The starting design is a nanobody directed at the ribonuclease P protein component from Alphaproteobacteria. It sits across two helical stretches of the target and also reaches both ends of the target chain.

Target: MFMPILLQSIKKRIDFLRISKVGRKKFTKGFILQKVKRNDSSNTYLNKDFARVGLTVTKKVGTAVVRNKIKRRLRSLSNEILTNVGKKNYDYVIIANKKAAVMKYQELKEDLINAIK

Starting nanobody: EVQLVESGGGVVQPGGSLRLSCAASGFNIEYHGMSWVRQAPGKGPEWVSYIGILGANIRYADSVKGRFTISRDNSKNTLYLQMNSLRPEDTALYYCAKPLSENNYLSFDLSSQGTLVTVSS

The two are predicted to dock like this:
């Protein structure tokens, strides 16, 4: 009955570049959300029953400790929210800023929910 | 502070209807999934229904499908359970609950005190 969607990681640079060029952007206090529907023009993709998520946490955000904290928080957040309300066949990228390390988790959650709407 | 307060319980004849309300304060239900749970006399808790964030993933226990409807009004910060075609086995203490996380909606970190629903002739 209730089945969370599959959520896979985006790892390839070409996917991040594509999403950056064509994705819709929503700005929040701690991150930017990019989202784009995957194009089915390739005939090699027969099953699109999953969403993908990528995280971008650049060195400008802070030290390795700060960046790792942000990655853990946003990975947990994306697993909780996108598996429940993300759309199949969509790619999402969360681009963090340094505030994502110190914001309350509930604030990040509310911002992500509002950005997905 | 942070609480859930339910209302709408009472005594009703078999086949009758009741509407339960659950008003939240201290947090915004828009950003959480919400559940109704019931506990019949002498039994353990039984999950009844769930509504997820953004109205996603509405679920019902098999015993109430087709008779009960979960809904919410984010502007009033209130959760509802419309109960139709009530049966004596629906007699229970009904309470609303906020899930521990959206991925574990059968575990709760906040619940209301409960309102008694009695279905009897």
């Amino acid at each position: 009955m209730f089945m969370p969607i599959l959520l896979q990681s985006i790892k390839k640079r070409i996917d991040f570049l594509r999403i950056s060029k064509v994705g819709r952007k929503k700005f929040t206090k701690g991150f930017i959300l990019q989202k784009v529907k995957r194009n089915d023009s390739s005939n090699t993709y027969l099953n699109k029953d999953f969403a993908r998520v990528g995280l971008t946490v650049t060195k400008k955000v802070g030290t390795a400790v700060v960046r790792n904290k942000i990655k853990r928080r946003l990975r947990s957040l994306s697993n909780e929210i996108l598996t429940n309300v993300g759309k199949k066949n969509y790619d999402y990228v969360i681009i963090a800023n340094k505030k994502a390390a110190v914001m309350k988790y509930q604030e990040l959650k509310e911002d992500l929910i509002n950005a997905i709407k | 502070e942070v609480q859930l307060v339910e209302s709408g319980g009472g005594v009703v004849q078999p086949g009758g209807s009741l509407r339960l309300s659950c008003a939240a304060s201290g947090f915004n239900i828009e950003y959480h999934g919400m559940s109704w749970v019931r506990q019949a006399p002498g039994k353990g808790p039984e999950w009844v229904s769930y509504i997820g964030i953004l109205g996603a993933n509405i679920r019902y226990a098999d015993s109430v499908k087709g008779r009960f409807t979960i809904s919410r009004d984010n502007s009033k910060n209130t959760l509802y359970l419309q109960m139709n075609s009530l049966r004596p086995e629906d007699t229970a203490l009904y309470y609303c609950a906020k899930p521990l996380s959206e991925n574990n909606y059968l575990s709760f970190d906040l619940s209301s005190q409960g309102t008694l629903v009695t279905v009897s002739s």

All structures and outcomes here are computed rather than measured, with each edit's effect inferred from a predicted interface. Residues are numbered sequentially along each chain, not by an antibody scheme.

Binder Tyr31, Ile53 and Leu54 gather around target Ile113, and the latter two also cover target Val85. Binder Glu30 and Glu102 form salt bridges with target Lys117 and Lys109, respectively. Binder Asn57 and Asn103 supply hydrogen bonds around target Asn84, while Asn57, Arg59 and Tyr105 meet target Phe2. Each candidate edits the parent sequence, meaning the best nanobody so far.

Q: What does Glu102Phe do?

A: Computed binding goes down. Glu102 pairs with target Lys109 and lies against target Glu80, hydrogen bonding to it through the backbone. Phenylalanine removes the like charge beside Glu80, but it adds bulk and cannot form the salt bridge, which may matter more.

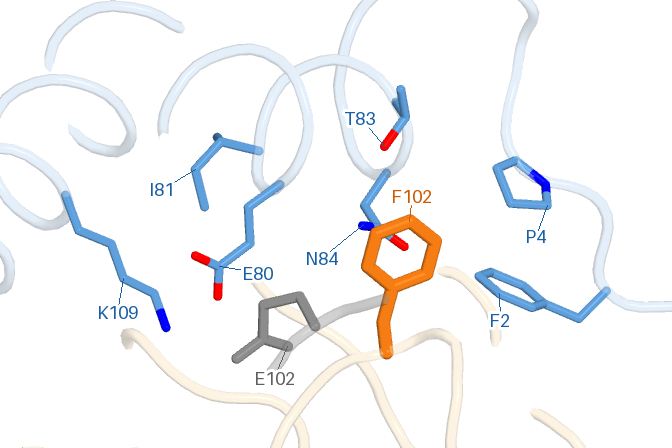
Glu102Phe is overlaid on the parent pose near target Glu80 and Lys109, with the old side chain gray, the new one orange and target residues blue. Each close-up shows one of several predicted models, with close polar atoms joined by dashes; the discussion ignores those that don't recur across predictions.

Q: How do Tyr31Met, His32Leu and Ser101Leu fare together?

A: This candidate is expected to be a much weaker binder. Tyr31 rests on target Glu110, Ile113 and Asn114, whereas His32 and Ser101 only graze the target. Losing the ring is a plausible cause, but the new pose is uncertain and no edit is isolated.

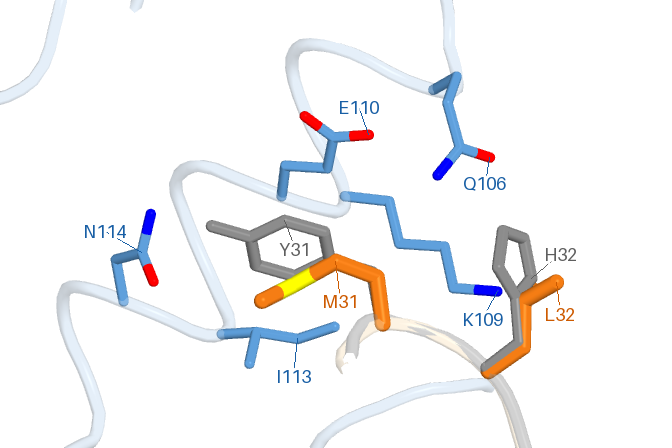
Tyr31Met and His32Leu are overlaid near target Gln106, Lys109 and Ile113.

Q: What about Tyr31Ile, Asn57Asp and Tyr105Met?

A: Computed binding drops sharply. Two aromatic rings disappear, one from target Ile113 and one from target Phe2. Asn57 also hydrogen bonds to the backbone of target Asn84, and aspartate, lacking the amide's donor group, may not replace it.

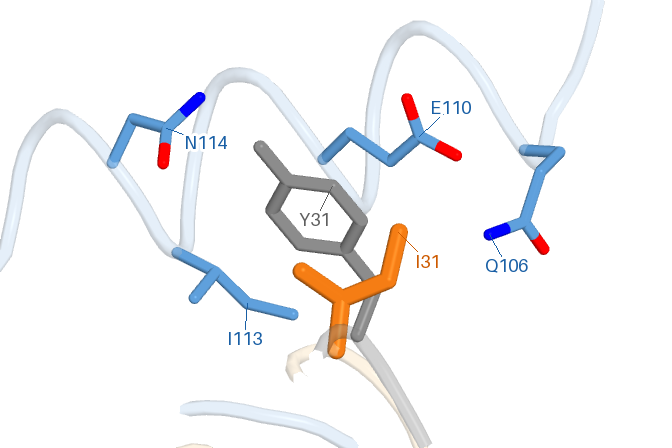
Tyr31Ile is overlaid beside target Glu110, Ile113 and Asn114.

Q: What follows from Tyr31Asp, Asn57Thr and Ser101Arg?

A: A much weaker binder is expected. Aspartate brings a negative charge to where the ring meets target Glu110 and Ile113, probably a poor match for both. Arginine could in principle pair with target Glu80, but no reliable pose supports this.

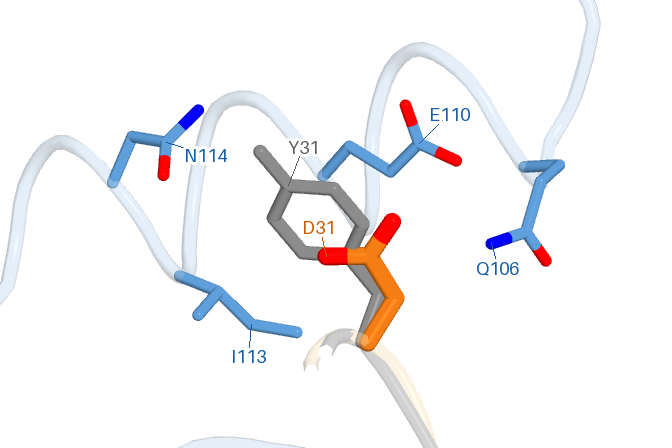
Tyr31Asp is overlaid near target Glu110 and Ile113.

Q: How does the combination of Tyr31Phe, His32Leu and Asn57Ser perform?

A: Computed binding goes down steeply, and the nanobody's placement is uncertain. Position 31 keeps its ring but loses its hydroxyl. Leucine replaces a histidine that brushes target Gln106 and Lys109, and serine may be too short to reproduce Asn57's contacts.

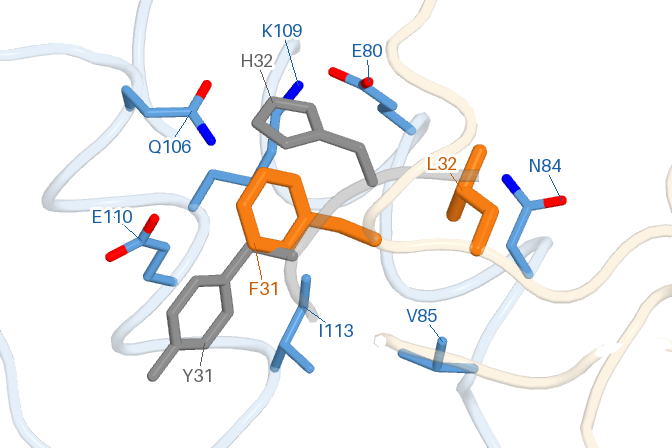
Tyr31Phe and His32Leu appear with target Gln106, Lys109 and Ile113.

Q: And Tyr31Phe alone?

A: Computed binding is about the same, so the parent sequence stays. The ring still lies on target Glu110, Ile113 and Asn114, although position 31 loses its hydrogen bonds to Asn114 and Lys109. Elsewhere, binder Asn57 gains a bond to target Asn84, and binder Asn103 loses one to target Asn79. The hydroxyl seems dispensable, so the previous drop probably involves His32Leu, Asn57Ser or both.

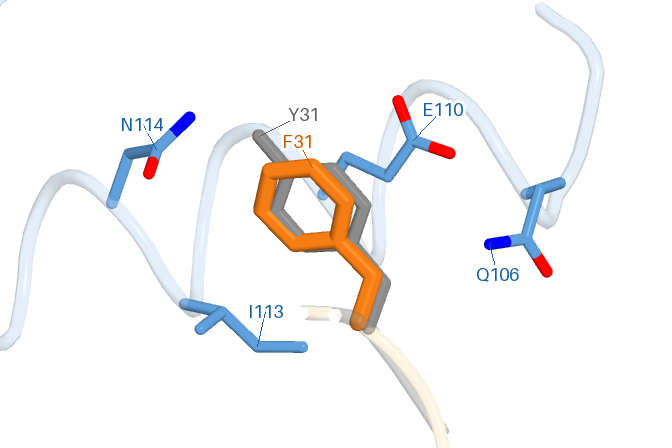
Tyr31Phe is shown against target Glu110, Ile113 and Asn114.

Q: What happens with Glu102Gly?

A: The candidate is expected to be a weaker binder. Glycine has no side chain to pair with target Lys109 or lean on target Glu80. Since both a large and a tiny replacement do worse, crowding alone is an unlikely explanation, and the glutamate itself appears useful.

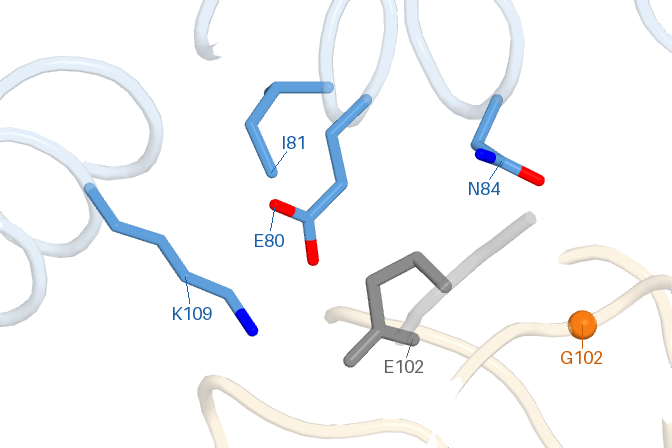
Glu102Gly is overlaid near target Glu80 and Lys109.

Q: Where do Tyr31Met, Ile53Gln and Glu102Asp lead?

A: Computed binding falls. Besides the lost ring, polar glutamine replaces the isoleucine covering hydrophobic target Val85 and Ile113. Aspartate keeps the charge at 102 but has less reach toward target Lys109. Without a dependable pose, any of these could contribute.

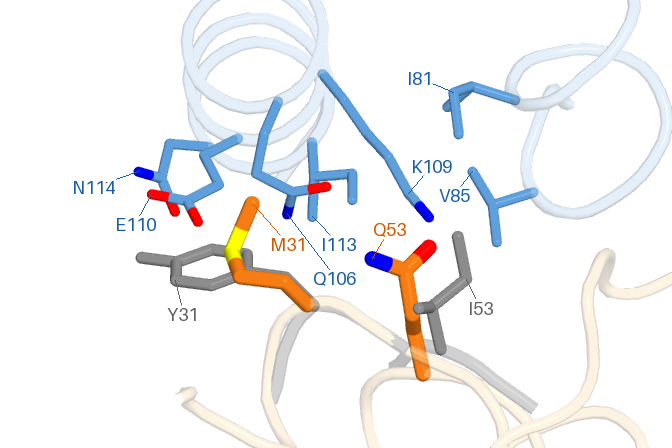
Tyr31Met and Ile53Gln are overlaid near target Val85, Glu110 and Ile113.

Q: What is the effect of Ile29Leu, Ser101Gly and Glu102Pro?

A: Weaker binding is predicted. Ile29 has no consistent target contact and Ser101 very little. Proline removes the charge that pairs with target Lys109 and constrains the backbone. The result fits the other edits at 102, though altered loop flexibility could also matter.

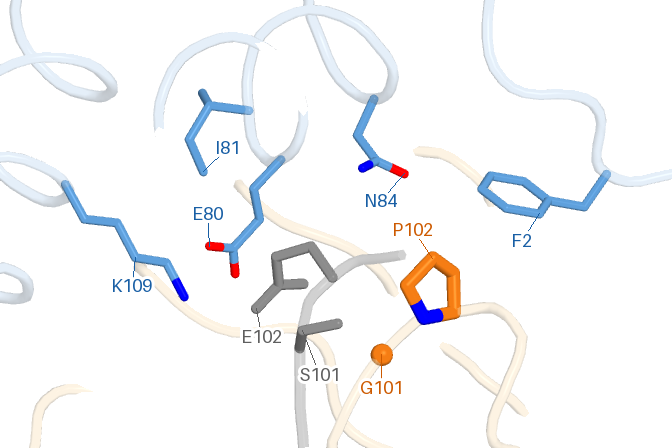
Glu102Pro and Ser101Gly are overlaid near target Glu80 and Lys109.

Q: How do Tyr31Glu, His32Tyr and Asn57Phe compare with the parent sequence?

A: Together they are expected to make a far weaker binder. Glutamate at 31 may be repelled by target Glu110, and tyrosine adds bulk at 32. Phenylalanine at 57 has no side-chain group to hydrogen bond with target Asn84. The new contacts cannot be placed reliably.

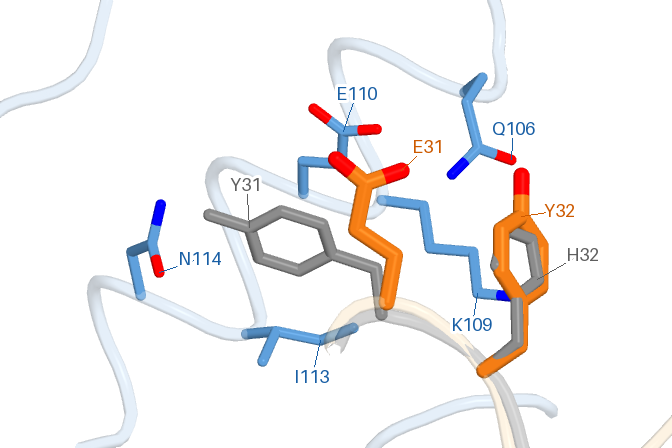
Tyr31Glu and His32Tyr are overlaid near target Lys109, Glu110 and Ile113.

Q: What comes of Asn28Lys, Tyr31Phe and Gly55Asp?

A: Computed binding goes up, and all three edits enter the parent sequence. Phe31 retains the packing on target Glu110, Ile113 and Asn114 and the backbone hydrogen bond to target Lys109. Positions 28 and 55 make no lasting target contact before or after. Tyr31Phe alone is neutral, which suggests a role for one or both new charges, but the contacts do not explain the gain.

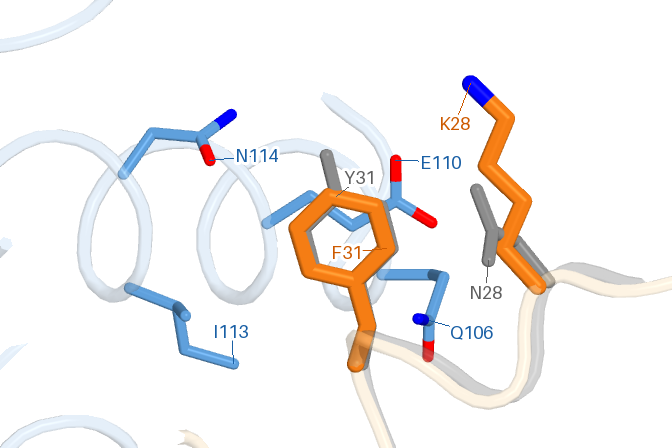
Tyr31Phe and Asn28Lys appear with target Glu110, Ile113 and Asn114.

Q: What do Phe31Arg, Tyr50Phe and Arg59Thr do?

A: Computed binding goes down by a wide margin. A flexible, charged side chain replaces the ring on target Ile113, while Tyr50 and Arg59, both touching target Phe2 in the parent sequence, also change. Disturbing either patch could account for the loss.

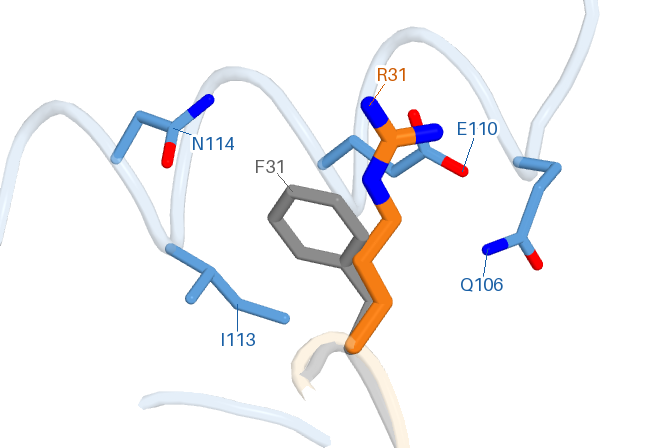
Phe31Arg is overlaid beside target Glu110 and Ile113.

Q: How does Leu100Lys fare?

A: This candidate is expected to be a stronger binder and becomes the parent sequence. Neither leucine nor lysine touches the target consistently, so the gain belongs to this edit but is not explained by contacts. An effect on loop shape or charge is possible.

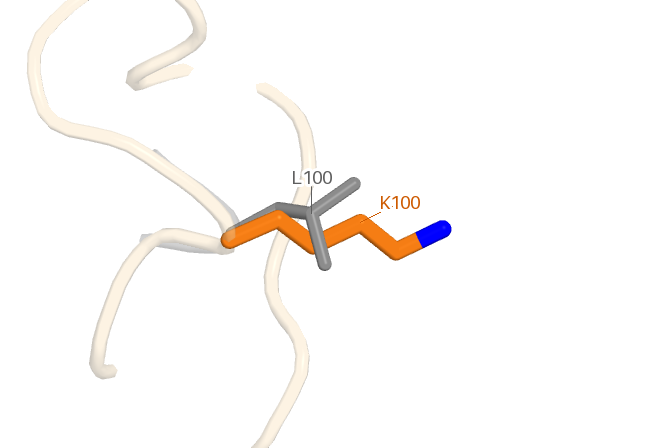
Leu100Lys is shown with no target residue close enough to draw.

Q: What changes with Arg59Met?

A: Computed binding holds about level, and the edit is not kept. Methionine lies against target Phe2, as arginine does, and also reaches target Met1. Packing by a long side chain may matter more here than charge.

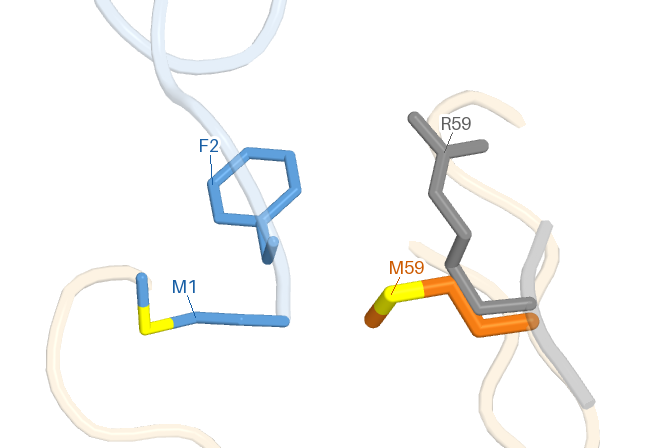
Arg59Met appears beside target Met1 and Phe2.

Q: What does the reversal Phe31Tyr do?

A: Little changes in computed binding, so Phe31 stays. Tyrosine restores the hydrogen bond to target Asn114 and keeps the same packing, again suggesting that the hydroxyl adds little.

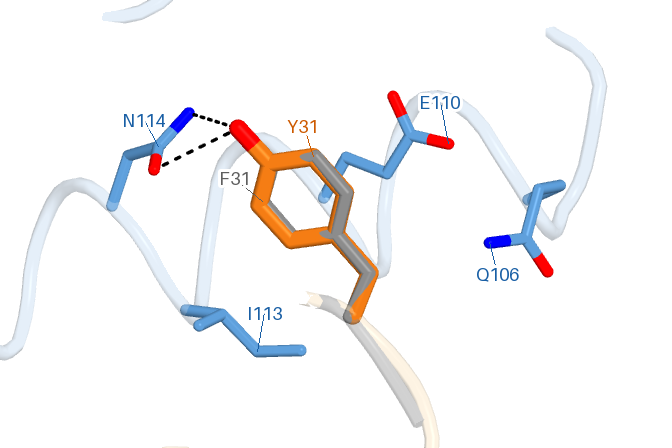
Phe31Tyr is shown with target Glu110, Ile113 and Asn114.

Q: What results from Ile53Val, Ser101Gly and Leu106Gln?

A: A weaker binder is expected, and the parent sequence stands. Ile53 spans target Ile81, Val85 and Ile113, but the shorter valine reaches only Ile113. Position 101 still grazes target Glu80, while binder position 106 loses its faint touch on target Met1. Target Lys109 also loses its hydrogen bond with Phe31 and its packing with Glu102. Thinner hydrophobic coverage is a plausible cause, though the edits are not separated.

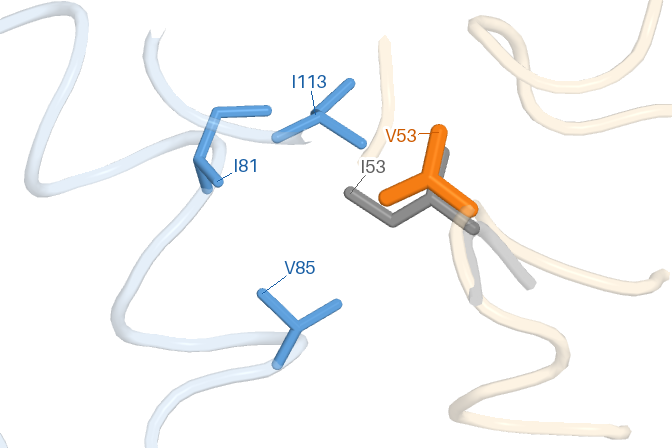
Ile53Val appears with target Ile81, Val85 and Ile113.

The best design overall carries Asn28Lys, Tyr31Phe, Gly55Asp and Leu100Lys. It is expected to be a much stronger binder than the starting design, and its interface is predicted with moderate confidence.

Final nanobody: EVQLVESGGGVVQPGGSLRLSCAASGFKIEFHGMSWVRQAPGKGPEWVSYIGILDANIRYADSVKGRFTISRDNSKNTLYLQMNSLRPEDTALYYCAKPKSENNYLSFDLSSQGTLVTVSS

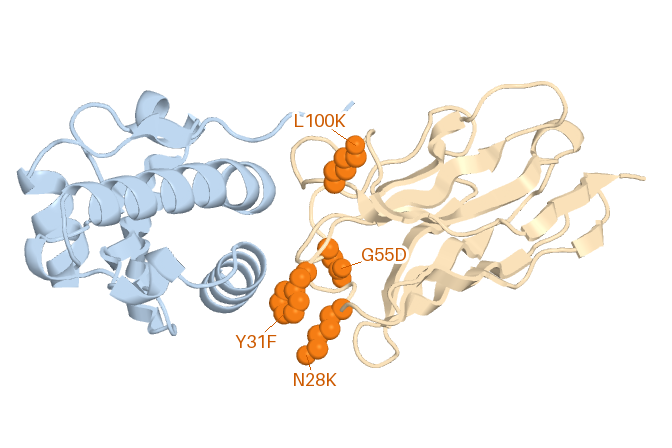
The final complex shows the target in pale blue and the binder in pale orange, with side chains that differ from the start as orange spheres.

For this target, the predictions favor an aromatic ring at binder position 31, either phenylalanine or tyrosine, against target Glu110, Ile113 and Asn114. They also favor glutamate at 102, paired with target Lys109 despite nearby Glu80. Combined edits lend less direct support to hydrophobic Ile53 over target Ile81, Val85 and Ile113, to Asn57 at the target Asn84 backbone, and to keeping His32. Position 59 accepts arginine or methionine against target Phe2, where binder Tyr105 also rests. The binder's acidic Glu30, hydrophobic Leu54 and hydrogen-bonding Asn103 complete the interface, though no candidate tests them.

Outside the direct contacts, the predictions favor lysine at 100 and the combination containing Lys28 and Asp55. They disfavor replacing Glu102, along with combinations that remove the ring at 31, make 53 smaller or polar, or give up Asn57.